# Editing an antibody Fv against a SUMO target

Here is the target sequence: MATIRIHVIGGDGIEIVVTMNRALPLKQLMDIYIEKTGNDKGKTRFLFEGQRLSPKQTPNELGMEDDETISVVVEQSGGH

And here is the starting antibody Fv: VH: QITLKESGPTLVKPTQTLTLTCTFSGFSVSASGFNASWIRQPPGKALEWLASIYYKDRKVYNPSLKSRLTVTKDTSKNQVVLTMTNMDPVDTATYYCARMSYRGFNYWGQGTLVTVSS VL: DIQMTQSPSSLSTSVGDRVTITCRASQDIDDFLAWYQQKPGKAPKLLIYDATKLYSGVASRFSGSGSGTDFTFTISSLQPEDVATYFCQQYHDELFTFGQGTKLEIK

In silico complex, binder last:
Amino acid sequence: MATIRIHVIGGDGIEIVVTMNRALPLKQLMDIYIEKTGNDKGKTRFLFEGQRLSPKQTPNELGMEDDETISVVVEQSGGH
Amino acid sequence: QITLKESGPTLVKPTQTLTLTCTFSGFSVSASGFNASWIRQPPGKALEWLASIYYKDRKVYNPSLKSRLTVTKDTSKNQVVLTMTNMDPVDTATYYCARMSYRGFNYWGQGTLVTVSS
Amino acid sequence: DIQMTQSPSSLSTSVGDRVTITCRASQDIDDFLAWYQQKPGKAPKLLIYDATKLYSGVASRFSGSGSGTDFTFTISSLQPEDVATYFCQQYHDELFTFGQGTKLEIK
Repeated sequence: MATIRIHVIGGDGIEIVVTMNRALPLKQLMDIYIEKTGNDKGKTRFLFEGQRLSPKQTPNELGMEDDETISVVVEQSGGH
Repeated sequence: QITLKESGPTLVKPTQTLTLTCTFSGFSVSASGFNASWIRQPPGKALEWLASIYYKDRKVYNPSLKSRLTVTKDTSKNQVVLTMTNMDPVDTATYYCARMSYRGFNYWGQGTLVTVSS
Repeated sequence: DIQMTQSPSSLSTSVGDRVTITCRASQDIDDFLAWYQQKPGKAPKLLIYDATKLYSGVASRFSGSGSGTDFTFTISSLQPEDVATYFCQQYHDELFTFGQGTKLEIK
């Protein structure tokens, strides 16, 4: 199966590079980032092209190519 | 201030091709994180998403309408363009352009009513 | 695609009453759900995102709850300016779909 190299970058400057099977769900990428950063899973949002990613989406469904970037934001309580 | 404005014909005849333009102000269609969607609403009916386009020119189409739709960007004019072929009276609707943030569709144009009649 | 079924289709009630509108997704969409208000001749206005979170500048009488497939939108005390159509929208995938709407009127 073809693999893809994805850069995951948060606003805190922490960047990880995840290589994964492009046909599998992004949940594993999200779990890796959460574990490494210690972020609150419930408040962490993963974005691709300005839209929130669901853990069930795959790189293939999103048309991702090697070295594309997933942005991470931490949502604050209280919706401002 | 991000604003969006739809423009194009308000009346088309059956079988004609509709071309609509969405002009962005306050945000570049070439910027990282750009997206735009076309959404229509027949009078008194539900909203129906048609197509989306992203800053790297990736496009997603409503599968039920894909053969009739083309969405493109014109970066020199900061516009997104929708083309819909073979118009029919059932396609009469208000057509919106909108931008989704990670918090939902938070920017909408005012919409433009397109009437399809003989 | 993911079907969004909304109920009721219309609702007529009194100022000050609690309003409850429901939305059901045909598959699990986690919390990827937004609620919109639309007045005649106007574009939709985002009220609630991520199922429960109030969008900036939106009155606190509006709220959302639920996750998975069953979602609820509530107006705690109906005001005259709340006469509108309300609808949900899923963004769990890129094939966005909308509920058919609930037309809210005052008796």

Our target came from the non-covalent complex between Ubc9 and Sumo1 of Neocallimastigaceae. The site centred on the stretch from R45 to Q57, flanked by L62, E68 and the strand and loop carrying V73 and E75. It mixed acidic and basic side chains with a few hydrophobic ones.

Binder residues carry H: or L: for the heavy or light chain, and residues without a prefix belong to the target. Numbering is sequential along each chain. All structures and binding effects were computed, and would need experiments to confirm them. Each step was compared with the working design, the best variant up to that point.

## H:Y54R/L:D31I

When H:Y54R/L:D31I was introduced into the starting design, predicted binding weakened greatly. In CDR-H2, H:Y54 had rested against E49 and hydrogen-bonded to Q51, while L:D31 in CDR-L1 had formed a salt bridge with R52. The variant could not be placed reliably on the target, so we can only suspect those losses.

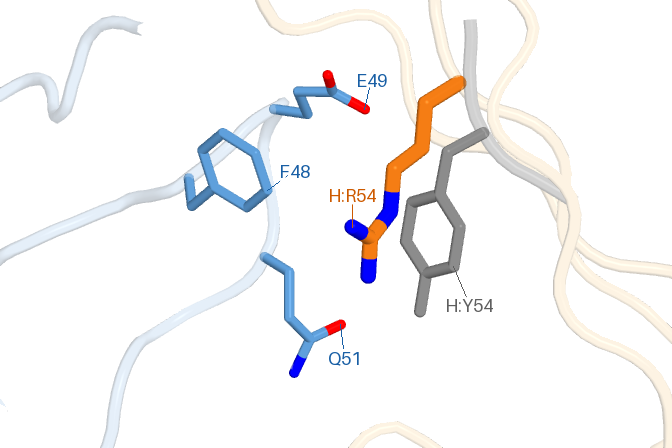
H:Y54R beside F48, E49 and Q51, with the old side chain gray, the new one orange and target residues blue. Dashes in these pictures mark polar contacts in a single prediction; the text follows the consensus of the predictions, so the two can differ.

## H:G33D/L:K53I

Given H:G33D/L:K53I, the variant was expected to bind far better, and it became the working design. In CDR-L2, isoleucine kept the lysine's contact with E75 while removing a positive charge near R45. Position H:33 only grazed E49 and G50, before and after. Elsewhere, H:N35 settled against Q51 and L:Y49 against E75. Reduced repulsion and closer packing may have helped, but neither edit was tested alone.

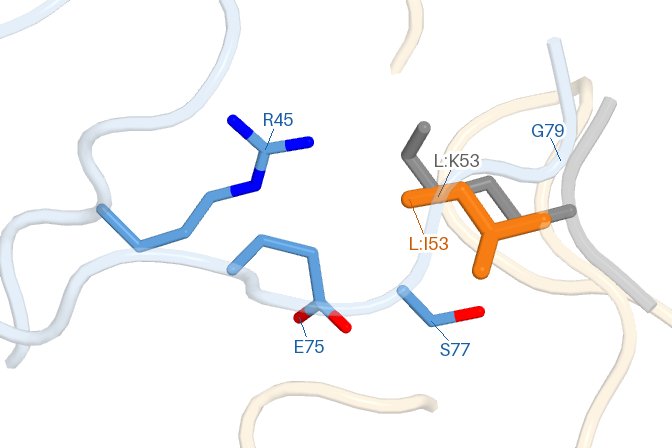
L:K53I with target residues R45, E75, S77 and G79.

## H:Y54H/H:Y55S

H:Y54H/H:Y55S, applied to this binder, yielded a tighter predicted complex and was carried forward. Both tyrosines had leaned on E49. Histidine and serine each hydrogen-bonded to it, although H:54 gave up Q51. Smaller polar groups plausibly suited that carboxylate.

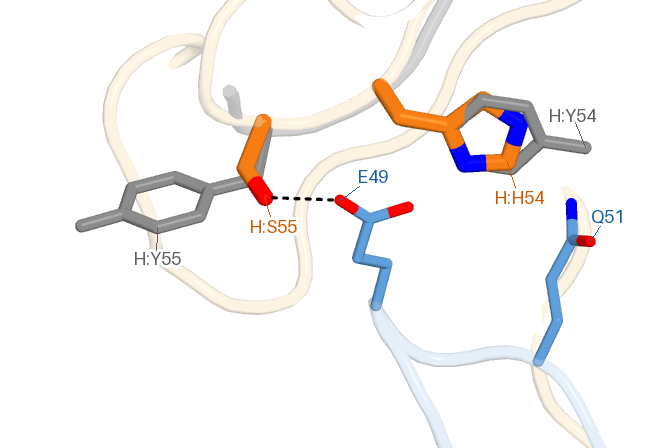
H:Y54H/H:Y55S with target residues E49 and Q51.

## H:R58K/L:D93W

Next came H:R58K/L:D93W: computed binding deteriorated. H:R58 had formed a salt bridge with E49 and a hydrogen bond to the L62 backbone. Lysine kept the charge but neither bond, perhaps for lack of arginine's broad, branched tip. The tryptophan in CDR-L3 added packing against Q51, Q57 and L62, yet the pair still fell short.

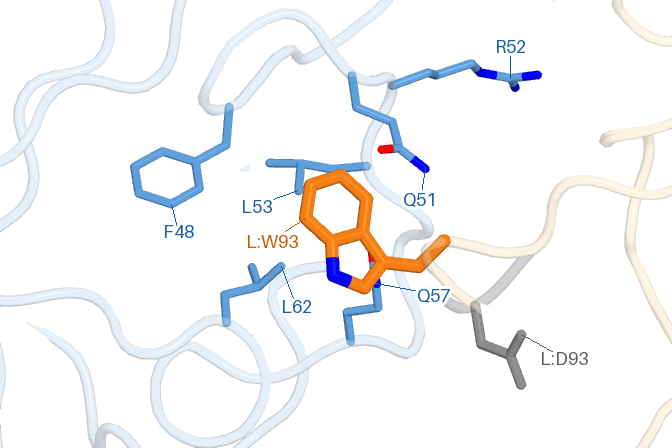
L:D93W among target residues including Q51, Q57 and L62.

## H:N35Q/L:E94V

Introduced into the working design, H:N35Q/L:E94V produced a predicted loss in binding. The longer amide at H:35 traded a hydrogen bond to the E49 backbone for one to Q51, and H:M100 lost its packing on Q51. Valine at L:94, like the glutamate, made only glancing contact.

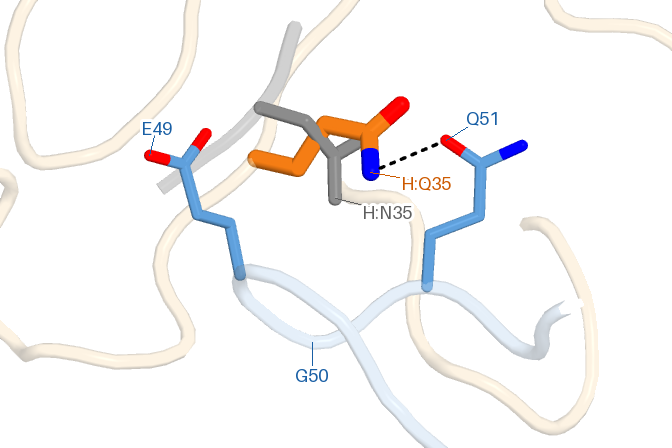
H:N35Q with target residues E49, G50 and Q51.

## H:Y102E/L:F32W

What was modeled here was H:Y102E/L:F32W, and it appeared to impair binding severely. In CDR-H3, H:Y102 had lain against L47, R52 and V73, with a backbone hydrogen bond to G50. Glutamate merely brushed G50. L:F32 had covered R52, L53, S54 and P55, and the bulkier tryptophan missed P55.

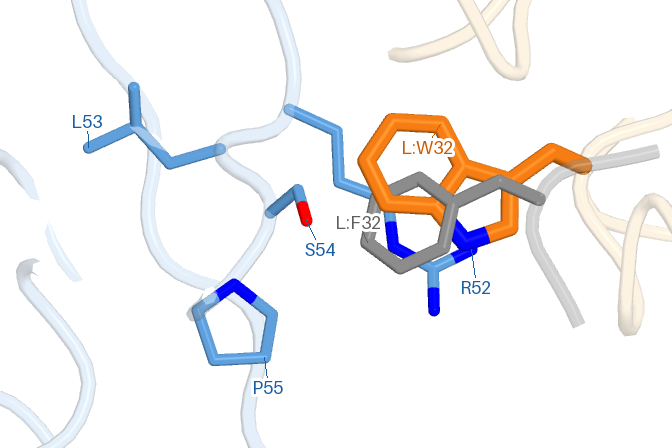
L:F32W beside target residues R52 through P55.

## H:K56N/L:I53L

When H:K56N/L:I53L was introduced, predicted binding weakened. H:K56 gave up its salt bridge with E68, and the asparagine hydrogen-bonded to E49 instead. Leucine touched E75 just as isoleucine had, so the lost charge pair seemed the likelier cause.

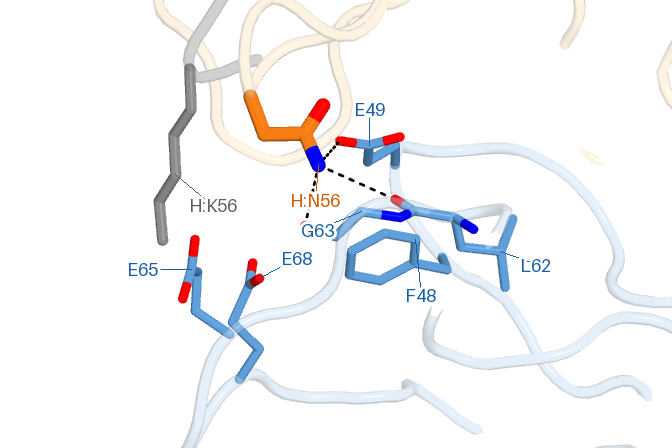
H:K56N among target residues including E49, E65 and E68.

## H:S55N/L:F96L

Given H:S55N/L:F96L, the variant was expected to fall short of the working design. Asparagine lost the serine's hydrogen bond to E49, while either residue at L:96 scarcely reached Q51. H:N35 and H:M100 also lost contacts around E49 and Q51, suggesting a wider loosening along this loop.

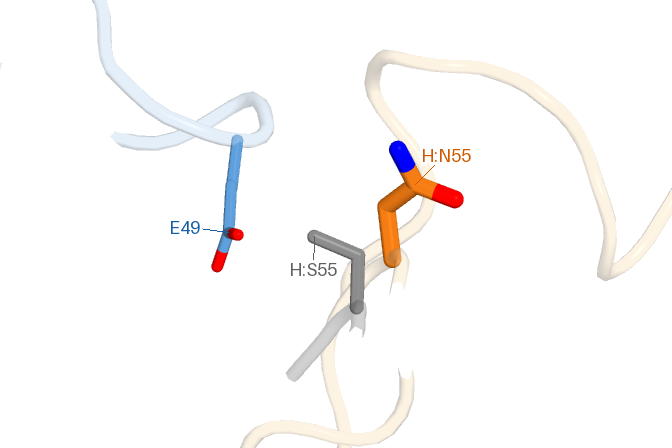
H:S55N beside target residue E49.

## L:Y49K/L:D50A

L:Y49K/L:D50A yielded a much looser binder in the prediction. At framework position L:49, lysine replaced the tyrosine's hydrogen bond and packing on E75 with a salt bridge. Alanine, however, removed the salt bridges from L:D50 to both R45 and R52, which probably outweighed the new pairing.

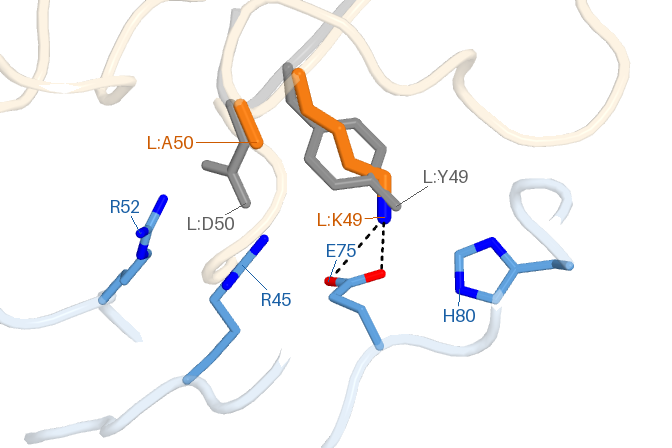
L:Y49K/L:D50A with target residues R45, R52, E75 and H80.

## H:Y102Q/L:F32Y

Then came H:Y102Q/L:F32Y: modeled binding declined. Glutamine preserved the G50 backbone bond and the L47 contact but let go of R52 and V73. Tyrosine at L:32 gained a hydrogen bond to the L53 backbone and lost P55. New polar contacts apparently did not repay the lost packing.

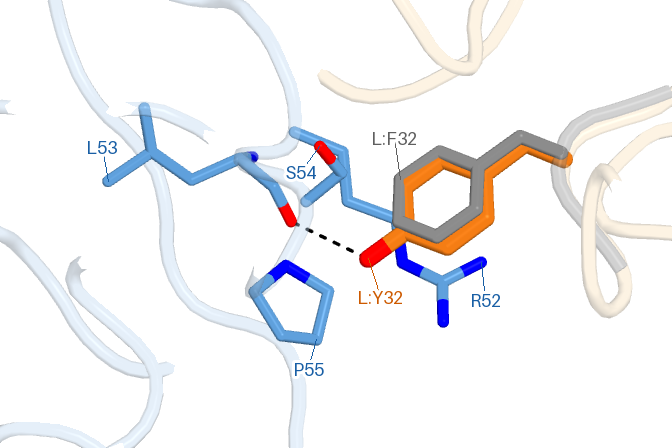
L:F32Y beside target residues R52 through P55.

## L:F32V/L:F96L

Introduced into the working design, L:F32V/L:F96L produced a large computed loss in binding. Where phenylalanine had spanned R52 through P55, valine hardly reached R52, presumably being too short. L:L96 had no stable contact, and H:N35 and H:R58 lost their hydrogen bonds to the target backbone.

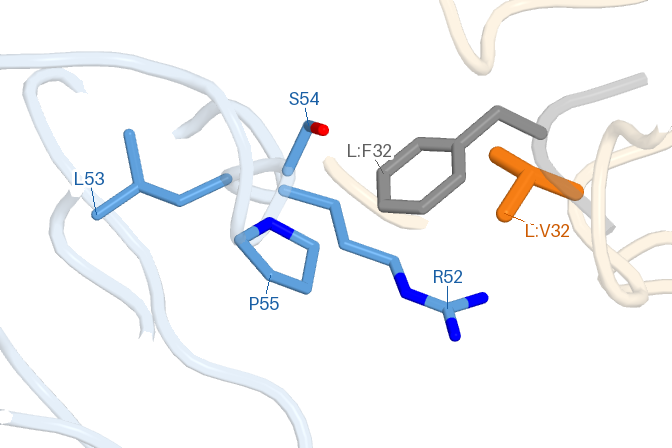
L:F32V beside target residues R52 through P55.

## H:Y102D/L:E94I

Here the model was of H:Y102D/L:E94I, which appeared to impair binding. Aspartate kept L47 and G50 and added a salt bridge with R45, but surrendered the ring's contacts with R52 and V73. Isoleucine at L:94 stayed on the fringe of the interface, offering little in return.

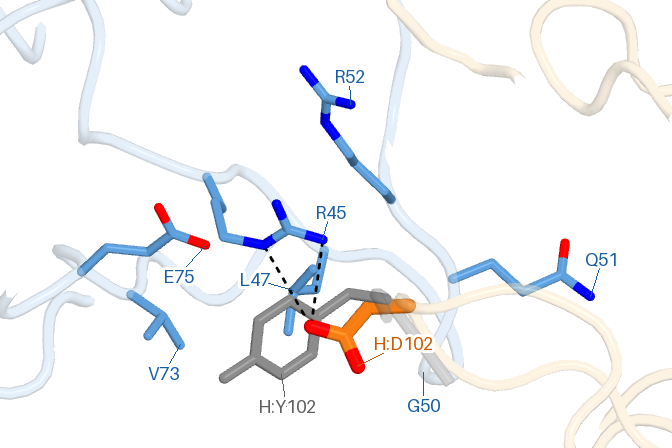
H:Y102D among target residues including R45, L47, G50, R52 and V73.

## H:N35R/H:R58I

When H:N35R/H:R58I went in, predicted binding fell sharply. No dependable bound structure emerged, so the new contacts were unknown. Both original residues had held E49, one by its backbone and one by its charge. Isoleucine could not pair with that charge, and arginine may have crowded H:35.

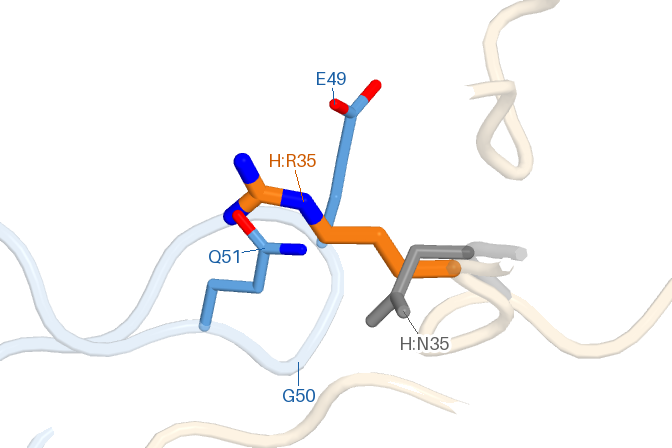
H:N35R, overlaid on the earlier design's pose, near target residues E49, G50 and Q51.

## H:R58H/L:F32D

Given H:R58H/L:F32D, the variant was expected to bind far less well, and its position on the target was uncertain. The pair removed both the arginine that bridged to E49 and the ring that covered R52 through P55, plausibly loosening both chains' hold at once.

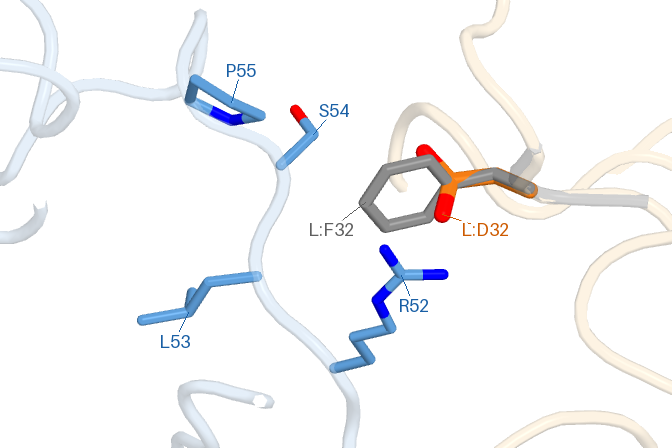
L:F32D, overlaid on the earlier design's pose, near target residues R52 through P55.

## L:H92D/L:E94R

L:H92D/L:E94R, applied to CDR-L3, yielded a binder predicted to be tighter, and it became the working design. Histidine had simply rested on S54 and K56, whereas aspartate hydrogen-bonded to S54 and formed a salt bridge with K56. Arginine turned the marginal L:94 into a well-connected position, pairing with E49, hydrogen-bonding to Q51 and the F48 backbone, and lying against L62. Meanwhile, H:R58 shifted from L62 to F48. Notice that each new charge met its opposite, so both edits may have contributed.

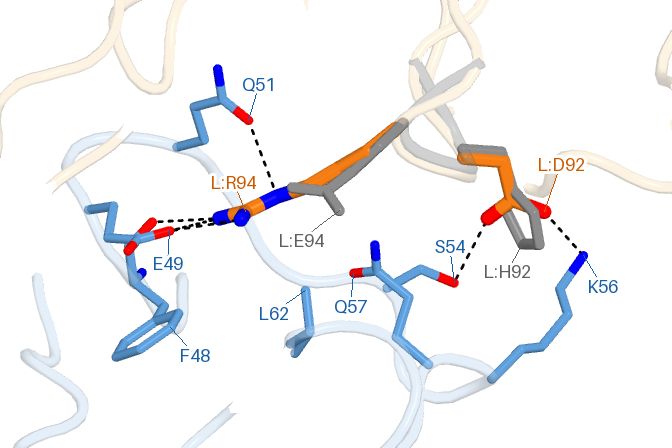
L:H92D/L:E94R among target residues including F48, E49, Q51, S54, K56 and L62.

## H:D33Y/L:F32D

Next was H:D33Y/L:F32D: computed binding deteriorated steeply. Tyrosine at H:33 remained as peripheral as the aspartate. L:D32 formed a salt bridge with R52 but abandoned the packing from R52 through P55, suggesting that a matching charge was a poor substitute for the ring.

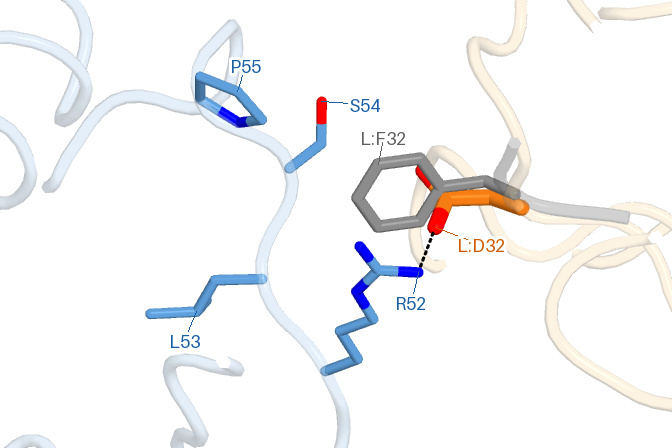
L:F32D beside target residues R52 through P55.

## H:H54Y/L:I53K

Introduced into the working design, H:H54Y/L:I53K produced almost no net change in predicted binding and was not kept. Both edits restored starting residues. Tyrosine exchanged the hydrogen bond to E49 for one to Q51, and lysine again sat near R45. Their effects may have cancelled, or these positions may have mattered less than their earlier partners, H:33 and H:55.

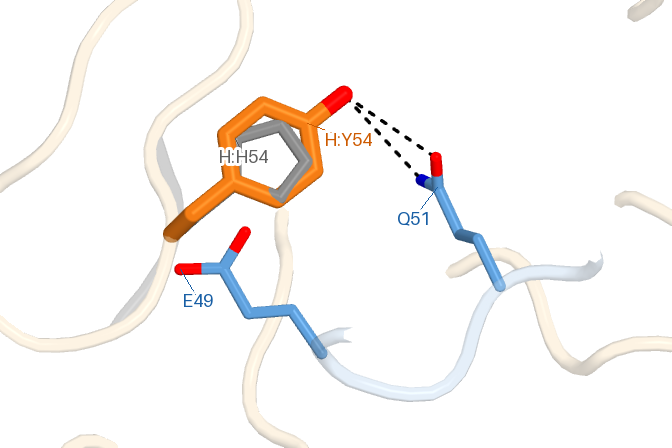
H:H54Y with target residues E49 and Q51.

## H:Y102N/L:D30I

What was modeled here was H:Y102N/L:D30I, and it appeared to leave binding about the same, so the working design stood. Asparagine retained L47 and the G50 backbone bond while losing R52 and V73. Isoleucine settled against P55 and K56, which L:D30 had only skimmed. That packing may have offset the missing ring, or asparagine may simply have been tolerated.

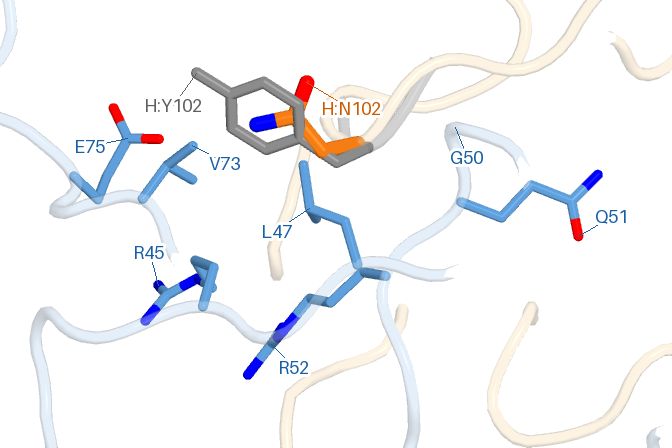
H:Y102N among target residues including L47, G50, R52 and V73.

## The resulting design and what the target asked for

The best design overall was this one: VH: QITLKESGPTLVKPTQTLTLTCTFSGFSVSASDFNASWIRQPPGKALEWLASIHSKDRKVYNPSLKSRLTVTKDTSKNQVVLTMTNMDPVDTATYYCARMSYRGFNYWGQGTLVTVSS VL: DIQMTQSPSSLSTSVGDRVTITCRASQDIDDFLAWYQQKPGKAPKLLIYDATILYSGVASRFSGSGSGTDFTFTISSLQPEDVATYFCQQYDDRLFTFGQGTKLEIK

It carried H:G33D/H:Y54H/H:Y55S and L:K53I/L:H92D/L:E94R. It was predicted to bind far better than the start, with a confidently modeled interface.

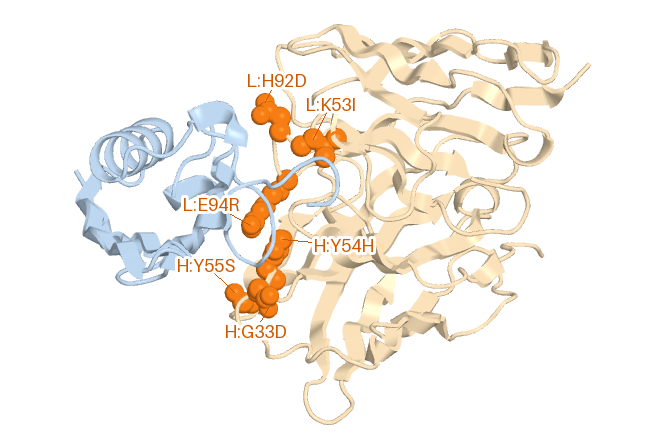
The whole final complex, with the target pale blue, the binder pale orange and side chains that differ from the start as orange spheres.

So what did the predictions favor? Because edits came in pairs, the lessons for single positions are inferences. Around E49 and Q51, they favored compact hydrogen-bonding residues at H:N35 and H:S55, with histidine or tyrosine at H:54. They also favored locally matched charges: H:R58 and L:R94 facing E49, H:K56 facing E65 and E68, L:D31 and L:D50 facing the R45 and R52 patch, and L:D92 facing K56.

For packing, they favored phenylalanine at L:32, since every variant that replaced it ranked lower. Tyrosine at H:102 gave the broadest coverage of L47, R52 and V73, although asparagine kept pace when paired with L:D30I. The changes to avoid, by these predictions, were shrinking or charging L:32, lengthening H:35, replacing H:R58, and stripping the acids that faced the target's arginines. A new salt bridge did not rescue a variant that gave up the L:F32 ring or the L:D50 charge.